The target was the sulfurtransferase complex subunit TusB from Saccharospirillum.

Target sequence: MAFLTLTQPPTPRQLALFHVWLTSEDRLLLREDARVMIWQPNPTEAQGYIRESDAQALGGERHPDWALINDADWVEMTQQQHPVVTW

Starting nanobody, numbered sequentially along its chain: QVQLQESGGGLVQAGGSLRLSCAASGSTSGINSMGWYRQAPGKQRELVAVIVAGKAVYADSVKGRFTISRDNAKNTVYLQMDSLRPEDTAVYYCNAELRGSGGNEYWGQGTQVTVSS

The predicted pose of the binder on its target:
């Protein structure tokens, strides 16, 4: 069960890779420049997340595919899920 | 800049085995994925196998026959190819993608694999 943090919007090739590498059992967290994806549907099979503080900083509106997590949830997820990857 | 050097290709009879290697050199920190693609004459390049953080994914046509592995200490990815078939004949390309922005992908020169019946 992978935990992927995405820091920039993916290229078309990266999306193709994510389509084969990520499943519905995996989690995708948007950080940094990737946060712009919050206004569009999740393009992957993974469960989509954004930190609550990041969503608030962006004005609070988000596509329903992206669930909010707090910092405690984020820490717990990164401790329990492997592999943990930043992209 | 990352450079990728493939080796291990060649001619083999159907049912045989080959092991491809791809060594990465240069600025190799931050490589998130390494993998293998192949291109047969007149066809588009297709994914064979990719490995990210120890999790491997394979094309359906090679599952159960090919195994990808990575030696992080050597920055080298391997493709063990067993039960080779004539349809596996292609130029095999190593690929690496670095973390971050697009355009950080690198390709090897390719190595020919030819499987005779």
């Amino acid at each position: 069960m992978a935990f992927l943090t995405l820091t920039q919007p993916p290229t078309p090739r990266q999306l193709a890779l994510f389509h084969v590498w990520l499943t519905s059992e995996d989690r995708l967290l948007l950080r940094e420049d990737a946060r712009v994806m919050i206004w569009q549907p999740n393009p992957t099979e993974a469960q989509g997340y954004i930190r609550e503080s990041d969503a608030q900083a962006l004005g609070g509106e988000r596509h329903p595919d992206w669930a909010l997590i707090n910092d405690a949830d984020w820490v717990e997820m990164t401790q329990q899920q492997h592999p943990v990857v930043t992209w | 800049q990352v450079q990728l050097q493939e080796s291990g290709g060649g001619l083999v009879q159907a049912g045989g085995s080959l092991r491809l290697s791809c060594a990465a050199s240069g600025s190799t920190s931050g490589i998130n994925s390494m993998g293998w693609y192949r291109q047969a004459p007149g066809k588009q390049r297709e994914l064979v196998a990719v490995i990210v953080a120890g999790k491997a994914v394979y094309a359906d046509s090679v599952k159960g026959r090919f195994t990808i592995s990575r030696d992080n200490a050597k920055n080298t990815v391997y493709l063990q190819m067993d039960s080779l078939r004539p349809e596996d004949t292609a130029v095999y390309y190593c690929n690496a993608e670095l973390r971050g922005s697009g355009g950080n992908e690198y390709w090897g020169q390719g190595t020919q694999v030819t499987v005779s019946s």

All structures and outcomes described here are computed predictions that were not verified by measurement.

When K55R was introduced into the binder's CDR2, the predicted verdict for binding was a large improvement. Like the lysine, Arg55 packed and hydrogen-bonded with target Trp21 and formed a salt bridge with target Asp26. Elsewhere, binder Glu97 gained a hydrogen bond to target Trp87, while contacts with target Arg13 thinned. The broad, flat guanidinium group may suit this site better, although the contacts did not explain so large a gain. This design became the template.

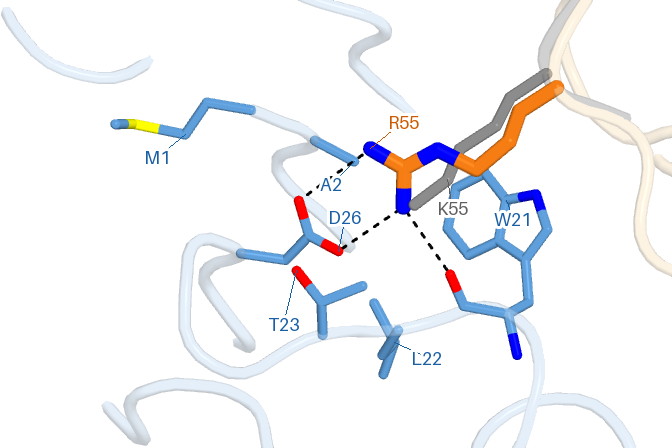
K55R is shown with the old side chain in gray, the new in orange, and target residues, including Trp21 and Asp26, in blue. In every panel, a dashed line is a polar contact in that particular model; the description keeps to bonds found in a majority of the models.

E97Y with S101L yielded a binder predicted to grip the target about as firmly as the template. In CDR3, Tyr97 exchanged glutamate's salt bridge and hydrogen bonds for packing against target Arg13, Gln14, Leu17 and Trp87, perhaps an even trade. Leu101, like the serine, only grazed target Gln8. Neither edit was kept.

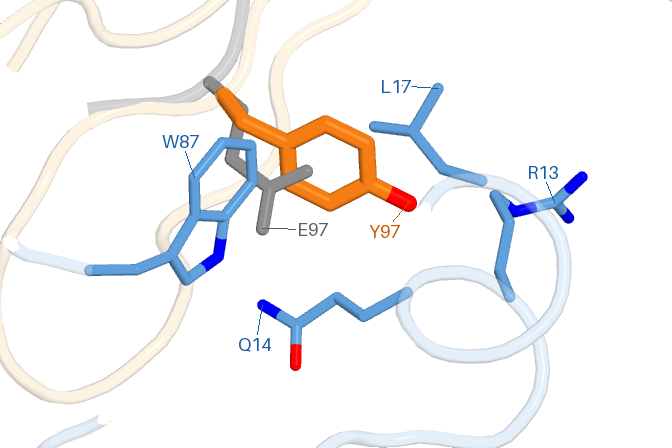
E97Y is shown with target Arg13, Gln14, Leu17 and Trp87.

The next step made V52I and G103Y, and modelled affinity improved. The larger Ile52 in CDR2 retained valine's packing against target Trp21, Val85 and Trp87, and its backbone gained a hydrogen bond to Trp21. Position 103 in CDR3 had no stable contact before or after. Better filling of the hydrophobic patch was a plausible cause, but the edits were not separated, and both entered the template.

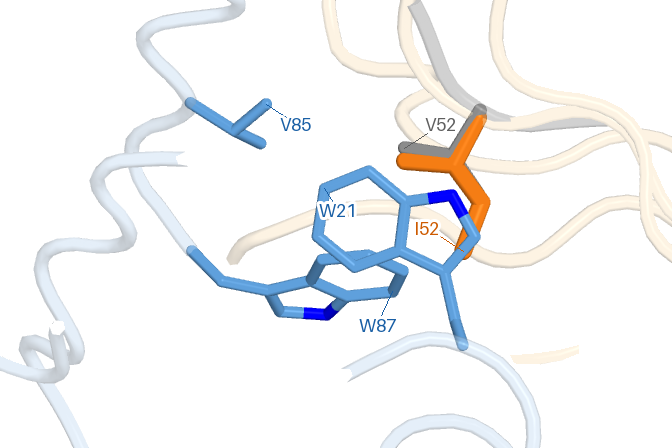
V52I is shown with target Trp21, Val85 and Trp87.

With N32Y and R99N, the computed verdict was a large impairment. In CDR1, Asn32 had hydrogen-bonded to the backbone of target Thr86 and rested against Trp87, whereas Tyr32 lay against target Val85. In CDR3, Asn99 lost arginine's packing against the same tryptophan. Withdrawal of both positions from Trp87 may have caused the decline, and the template was retained.

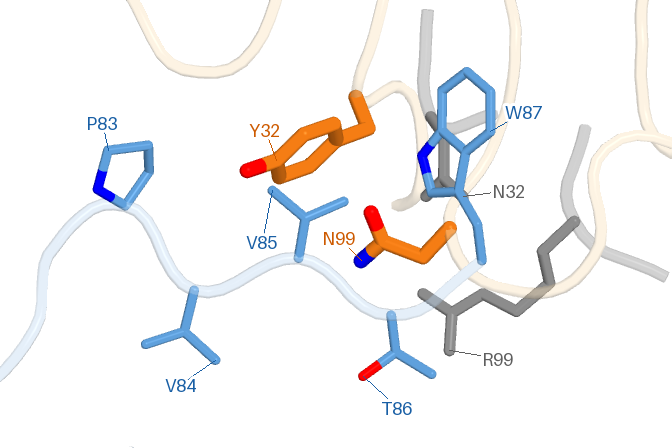
N32Y and R99N are shown with target Val85, Thr86 and Trp87.

E97T with R99Y gave a binder expected to hold the target less firmly. The short Thr97 lost the salt bridge to target Arg13 and the packing against Leu17, and scarcely reached Trp87. Position 99 shifted from target Trp87 to Thr86, and binder Tyr37 and Asn95 lost their hydrogen bonds to Arg13. Poorer coverage of Trp87 was again a possible cause, and the pair was discarded.

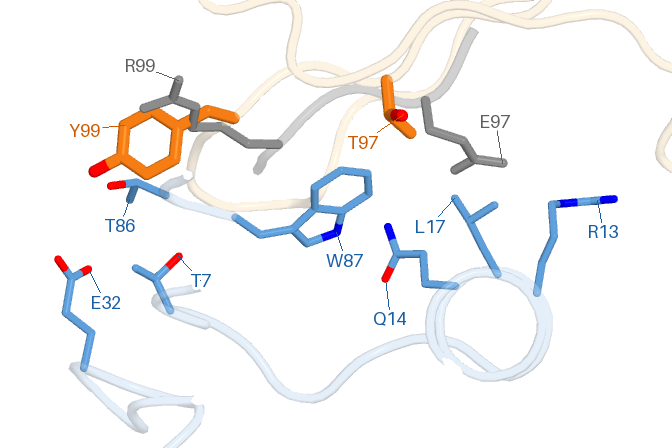
E97T and R99Y are shown with target Arg13, Leu17, Thr86 and Trp87.

After R55I and E97W, predicted affinity worsened greatly. The edits removed the charges that had paired with target Asp26 and Arg13, respectively. The variant could not be placed reliably on the target, so its contacts were unknown and neither edit could be blamed alone. The template stood.

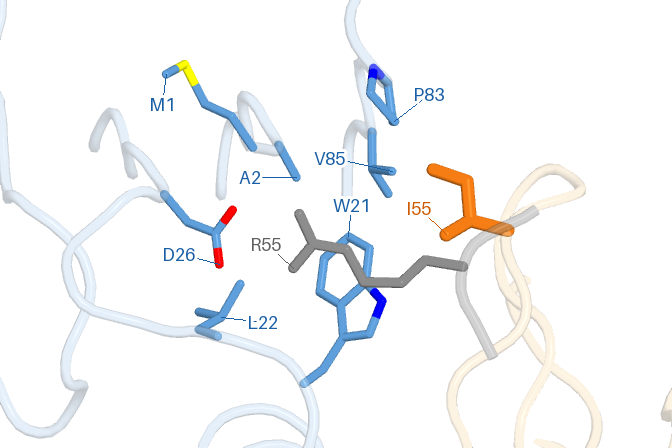
R55I is shown with target Trp21, Asp26 and Pro83.

When S101D was introduced alone, the predicted verdict was essentially no change. Asp101 hydrogen-bonded to target Gln8, which serine had only brushed, while binder Ser33 lost its packing against target Trp87. A peripheral hydrogen bond competes with water and may add little. The edit was not adopted at this step.

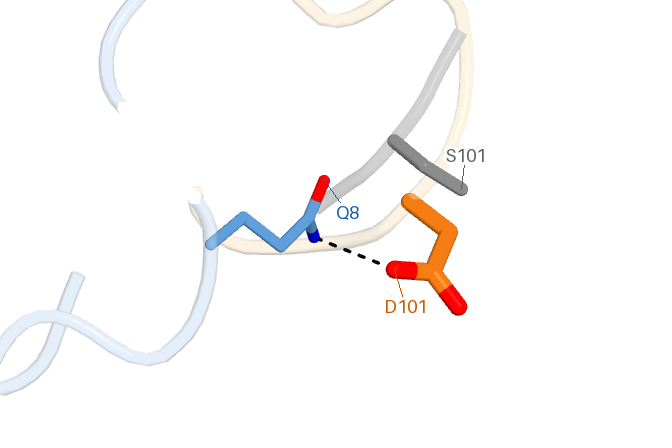
S101D is shown with target Gln8.

N32W with E97D produced a binder modelled to grip less firmly than the template. Trp32 spread over target Phe18, Val85 and Trp87 but gave up the hydrogen bond to Thr86. The shorter Asp97 kept the salt bridge to target Arg13 but no longer reached Leu17. Binder Ser33 and Ile52 both lost their packing against Trp87, suggesting that the bulky indole might have displaced its neighbours. Both edits were dropped.

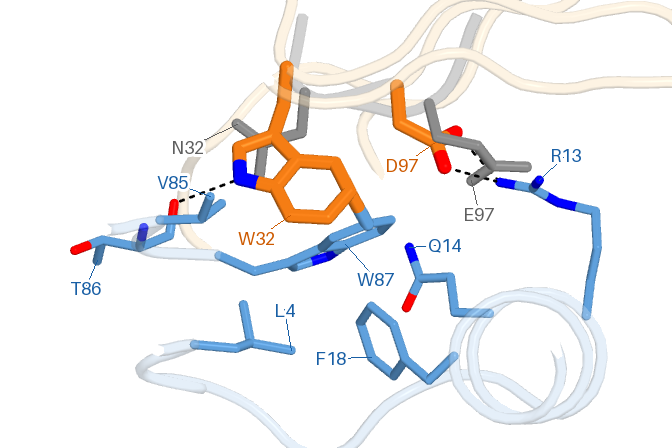
N32W and E97D are shown with target Arg13, Phe18, Val85 and Trp87.

The single edit S33N followed, and computed affinity fell sharply. Ser33 in CDR1 had sat against target Trp87, whereas asparagine made only glancing contact with it and with Leu17. Binder Asn32 also came away from Trp87, and binder Trp107 from target Arg13. The position appeared to have little room for a larger polar group, and serine was retained.

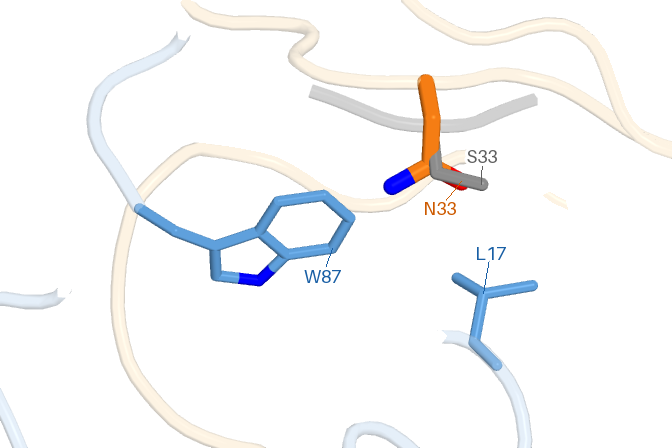
S33N is shown with target Leu17 and Trp87.

On introducing N32L and V57G, the predicted verdict was improvement. Leu32 stayed against target Trp87 without asparagine's hydrogen bond to Thr86. Gly57 in CDR2 largely relinquished target Val20 and Trp21, but binder Leu47 and Val50 gained packing against target Leu17 and Trp21, respectively. Closer nonpolar packing may have outweighed the lost hydrogen bonds, which included that from binder Ile52 to Trp21. Both edits were carried forward.

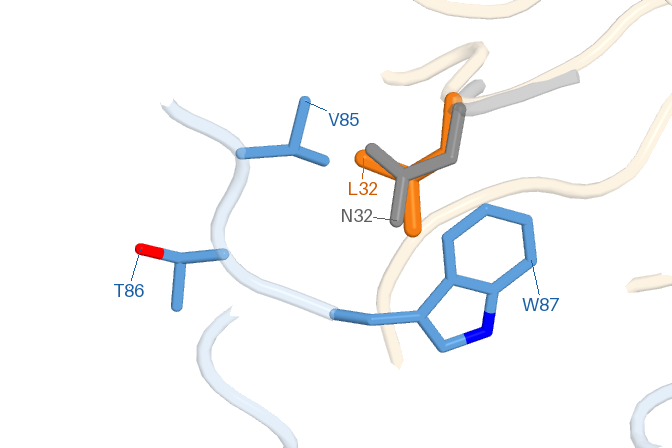
N32L is shown with target Val85, Thr86 and Trp87.

R55S with Y58W yielded a binder predicted to grip far less firmly. Ser55 kept its own backbone hydrogen bond to target Trp21 and packed against Trp21 and Pro83, but lost the salt bridge to Asp26 and the side-chain bond to the Trp21 backbone. Position 58 in CDR2 merely skimmed target Val20 in either form. The contacts implicated the loss of arginine without isolating it, and the pair was rejected.

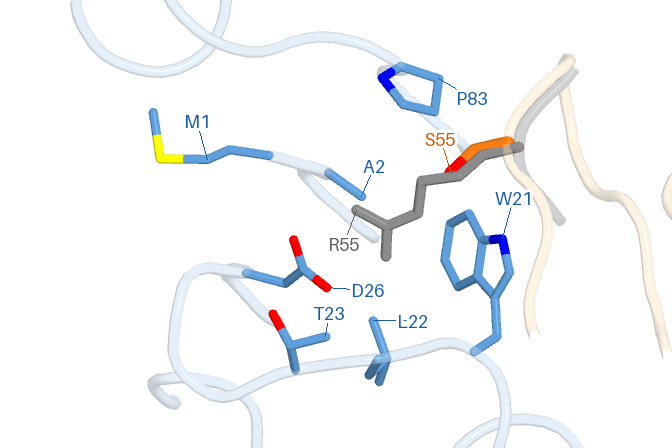
R55S is shown with target Trp21, Asp26 and Pro83.

With R99I and G100P, modelled affinity was roughly maintained. In this template Arg99 only brushed target Thr86, as did isoleucine, and Pro100 lost glycine's faint contact with target Gln8. These CDR3 residues apparently had little to lose, and the template was unchanged.

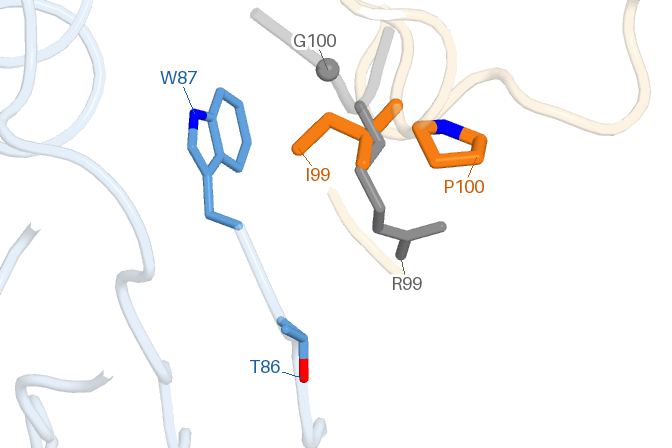
R99I and G100P are shown with target Thr86 and Trp87.

When E97I and S101D were introduced together, the computed verdict was improvement. Ile97 kept the packing against target Trp87 but gave up the salt bridge to Arg13 and the contacts with Gln14, while Asp101 hardly touched target Gln8. Because S101D had been neutral on an earlier template, E97I was the likelier contributor. Isoleucine may be cheaper to bury beside tryptophan than a carboxylate, although no new contact explained the gain. Both edits joined the template.

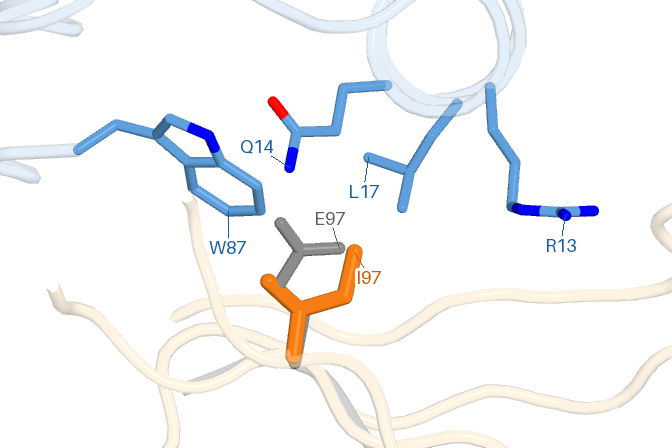
E97I is shown with target Arg13, Gln14, Leu17 and Trp87.

R55Q with I97R gave a binder expected to hold the target far less firmly. No dependable bound arrangement emerged, so any explanation was tentative. Glutamine could not reproduce the salt bridge to target Asp26, and Arg97 would replace nonpolar packing against target Trp87 with a positive charge near target Arg13. Neither edit was kept.

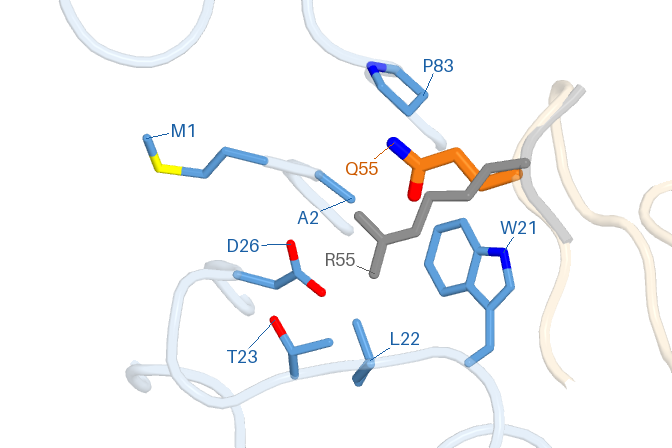
R55Q is shown with the variant laid onto the earlier design's pose, near target Trp21 and Asp26.

The next step combined S33G and R99H, and predicted affinity worsened. Gly33 had no side chain to lay against target Trp87. His99 lost the hydrogen bonds that arginine made in this template to target Thr7 and the Thr86 backbone, and binder Gly100 lost its bond to target Gln8. Either edit could have been responsible, and both were discarded.

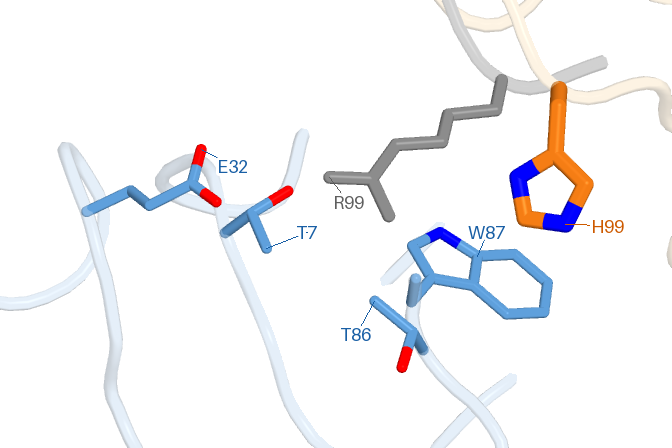
R99H is shown with target Thr7, Glu32, Thr86 and Trp87.

For R99Y and D101P, the modelled verdict was no appreciable change. Tyr99 preserved a hydrogen bond to target Thr7 and replaced the bond to Thr86 with packing against Trp87, which may have compensated. Pro101 remained as marginal to target Gln8 as aspartate had been. The template was retained.

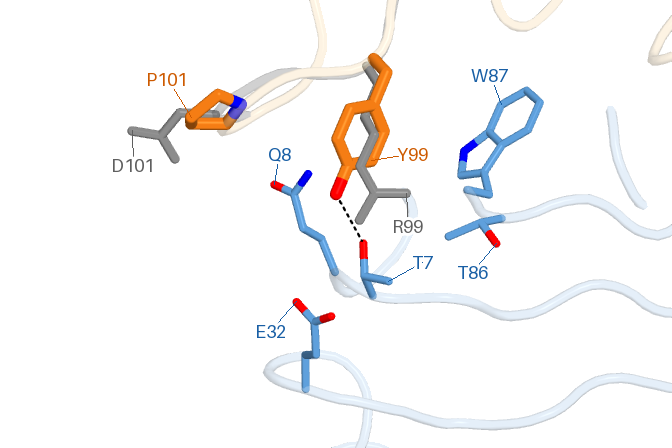
R99Y and D101P are shown with target Thr7, Gln8, Thr86 and Trp87.

L32H with D101T produced a binder predicted to grip less firmly. His32 remained against target Trp87 and restored a hydrogen bond to the Thr86 backbone, while Thr101 still only grazed target Gln8. Binder Gly100 lost its hydrogen bond to Gln8, and binder Glu105 its packing against target Arg13. The new bond may not have repaid the burial of a polar ring, and the pair was set aside.

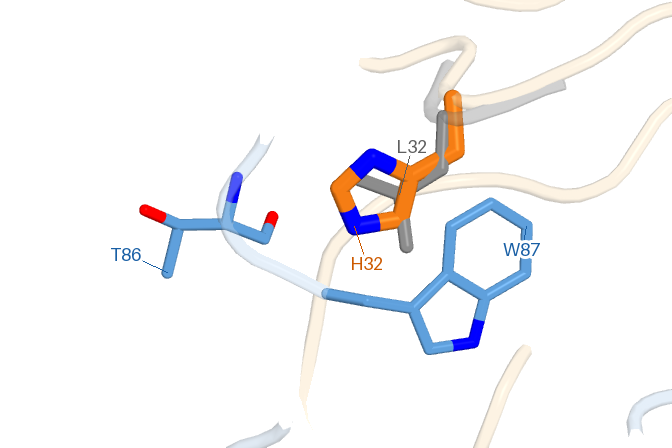
L32H is shown with target Thr86 and Trp87.

After A59V and G102N, computed affinity was about the same. Position 59 in CDR2 scarcely met target Val20 with either side chain. Asn102 in CDR3 lost glycine's backbone hydrogen bond to target Gln8, again suggesting that this edge contributed little. Neither edit was adopted.

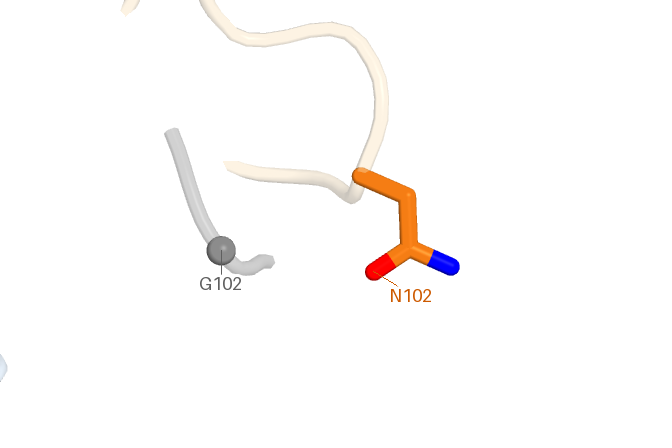
G102N is shown with the old binder laid onto the new pose and no target residue near enough to draw.

The best design overall carried N32L, V52I, K55R, V57G, E97I, S101D and G103Y. It was predicted to bind far better than the starting nanobody, with a confidently modelled interface.

Final sequence: QVQLQESGGGLVQAGGSLRLSCAASGSTSGILSMGWYRQAPGKQRELVAVIIAGRAGYADSVKGRFTISRDNAKNTVYLQMDSLRPEDTAVYYCNAILRGDGYNEYWGQGTQVTVSS

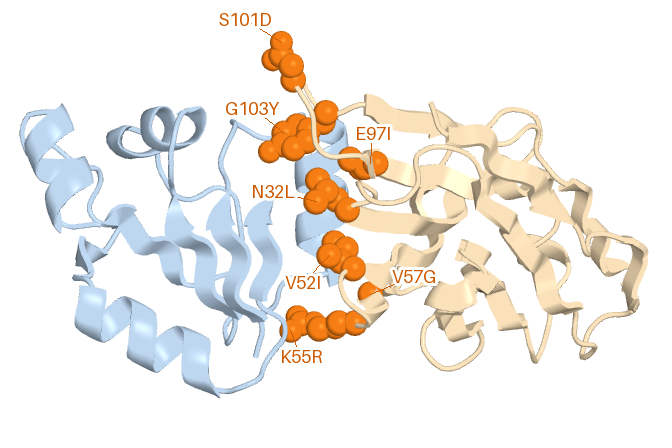
The final complex is shown with the target in pale blue, the binder in pale orange, and side chains that differ from the start as orange spheres.

Taken together, the predictions favored a binder organized around target Trp21 and Trp87. At Trp21, they preferred arginine at binder position 55, able to pack against the ring, hydrogen-bond to the backbone and pair with target Asp26. Around Trp87, they favored a small serine at 33 and medium aliphatic side chains at 32, 52 and 97, although each of the latter arrived with a second edit. Binder Leu47 and Val50 covered target Leu17, and binder Tyr37, Glu105 and Trp107 met target Arg13, with the glutamate supplying a salt bridge. Binder Tyr103, initially without a stable contact, ultimately lay against target Gln8, Gln14 and Trp87.

The predictions disfavored asparagine at 33 and every paired edit that removed Arg55, put an aromatic ring at 32 or reduced 33 to glycine. Binder positions 99 to 102 accepted several substitutions with little effect, and an added hydrogen bond did not by itself assure stronger predicted binding. The favored pattern was close, uncrowded packing around the tryptophans, with the charge pair at target Asp26 preserved.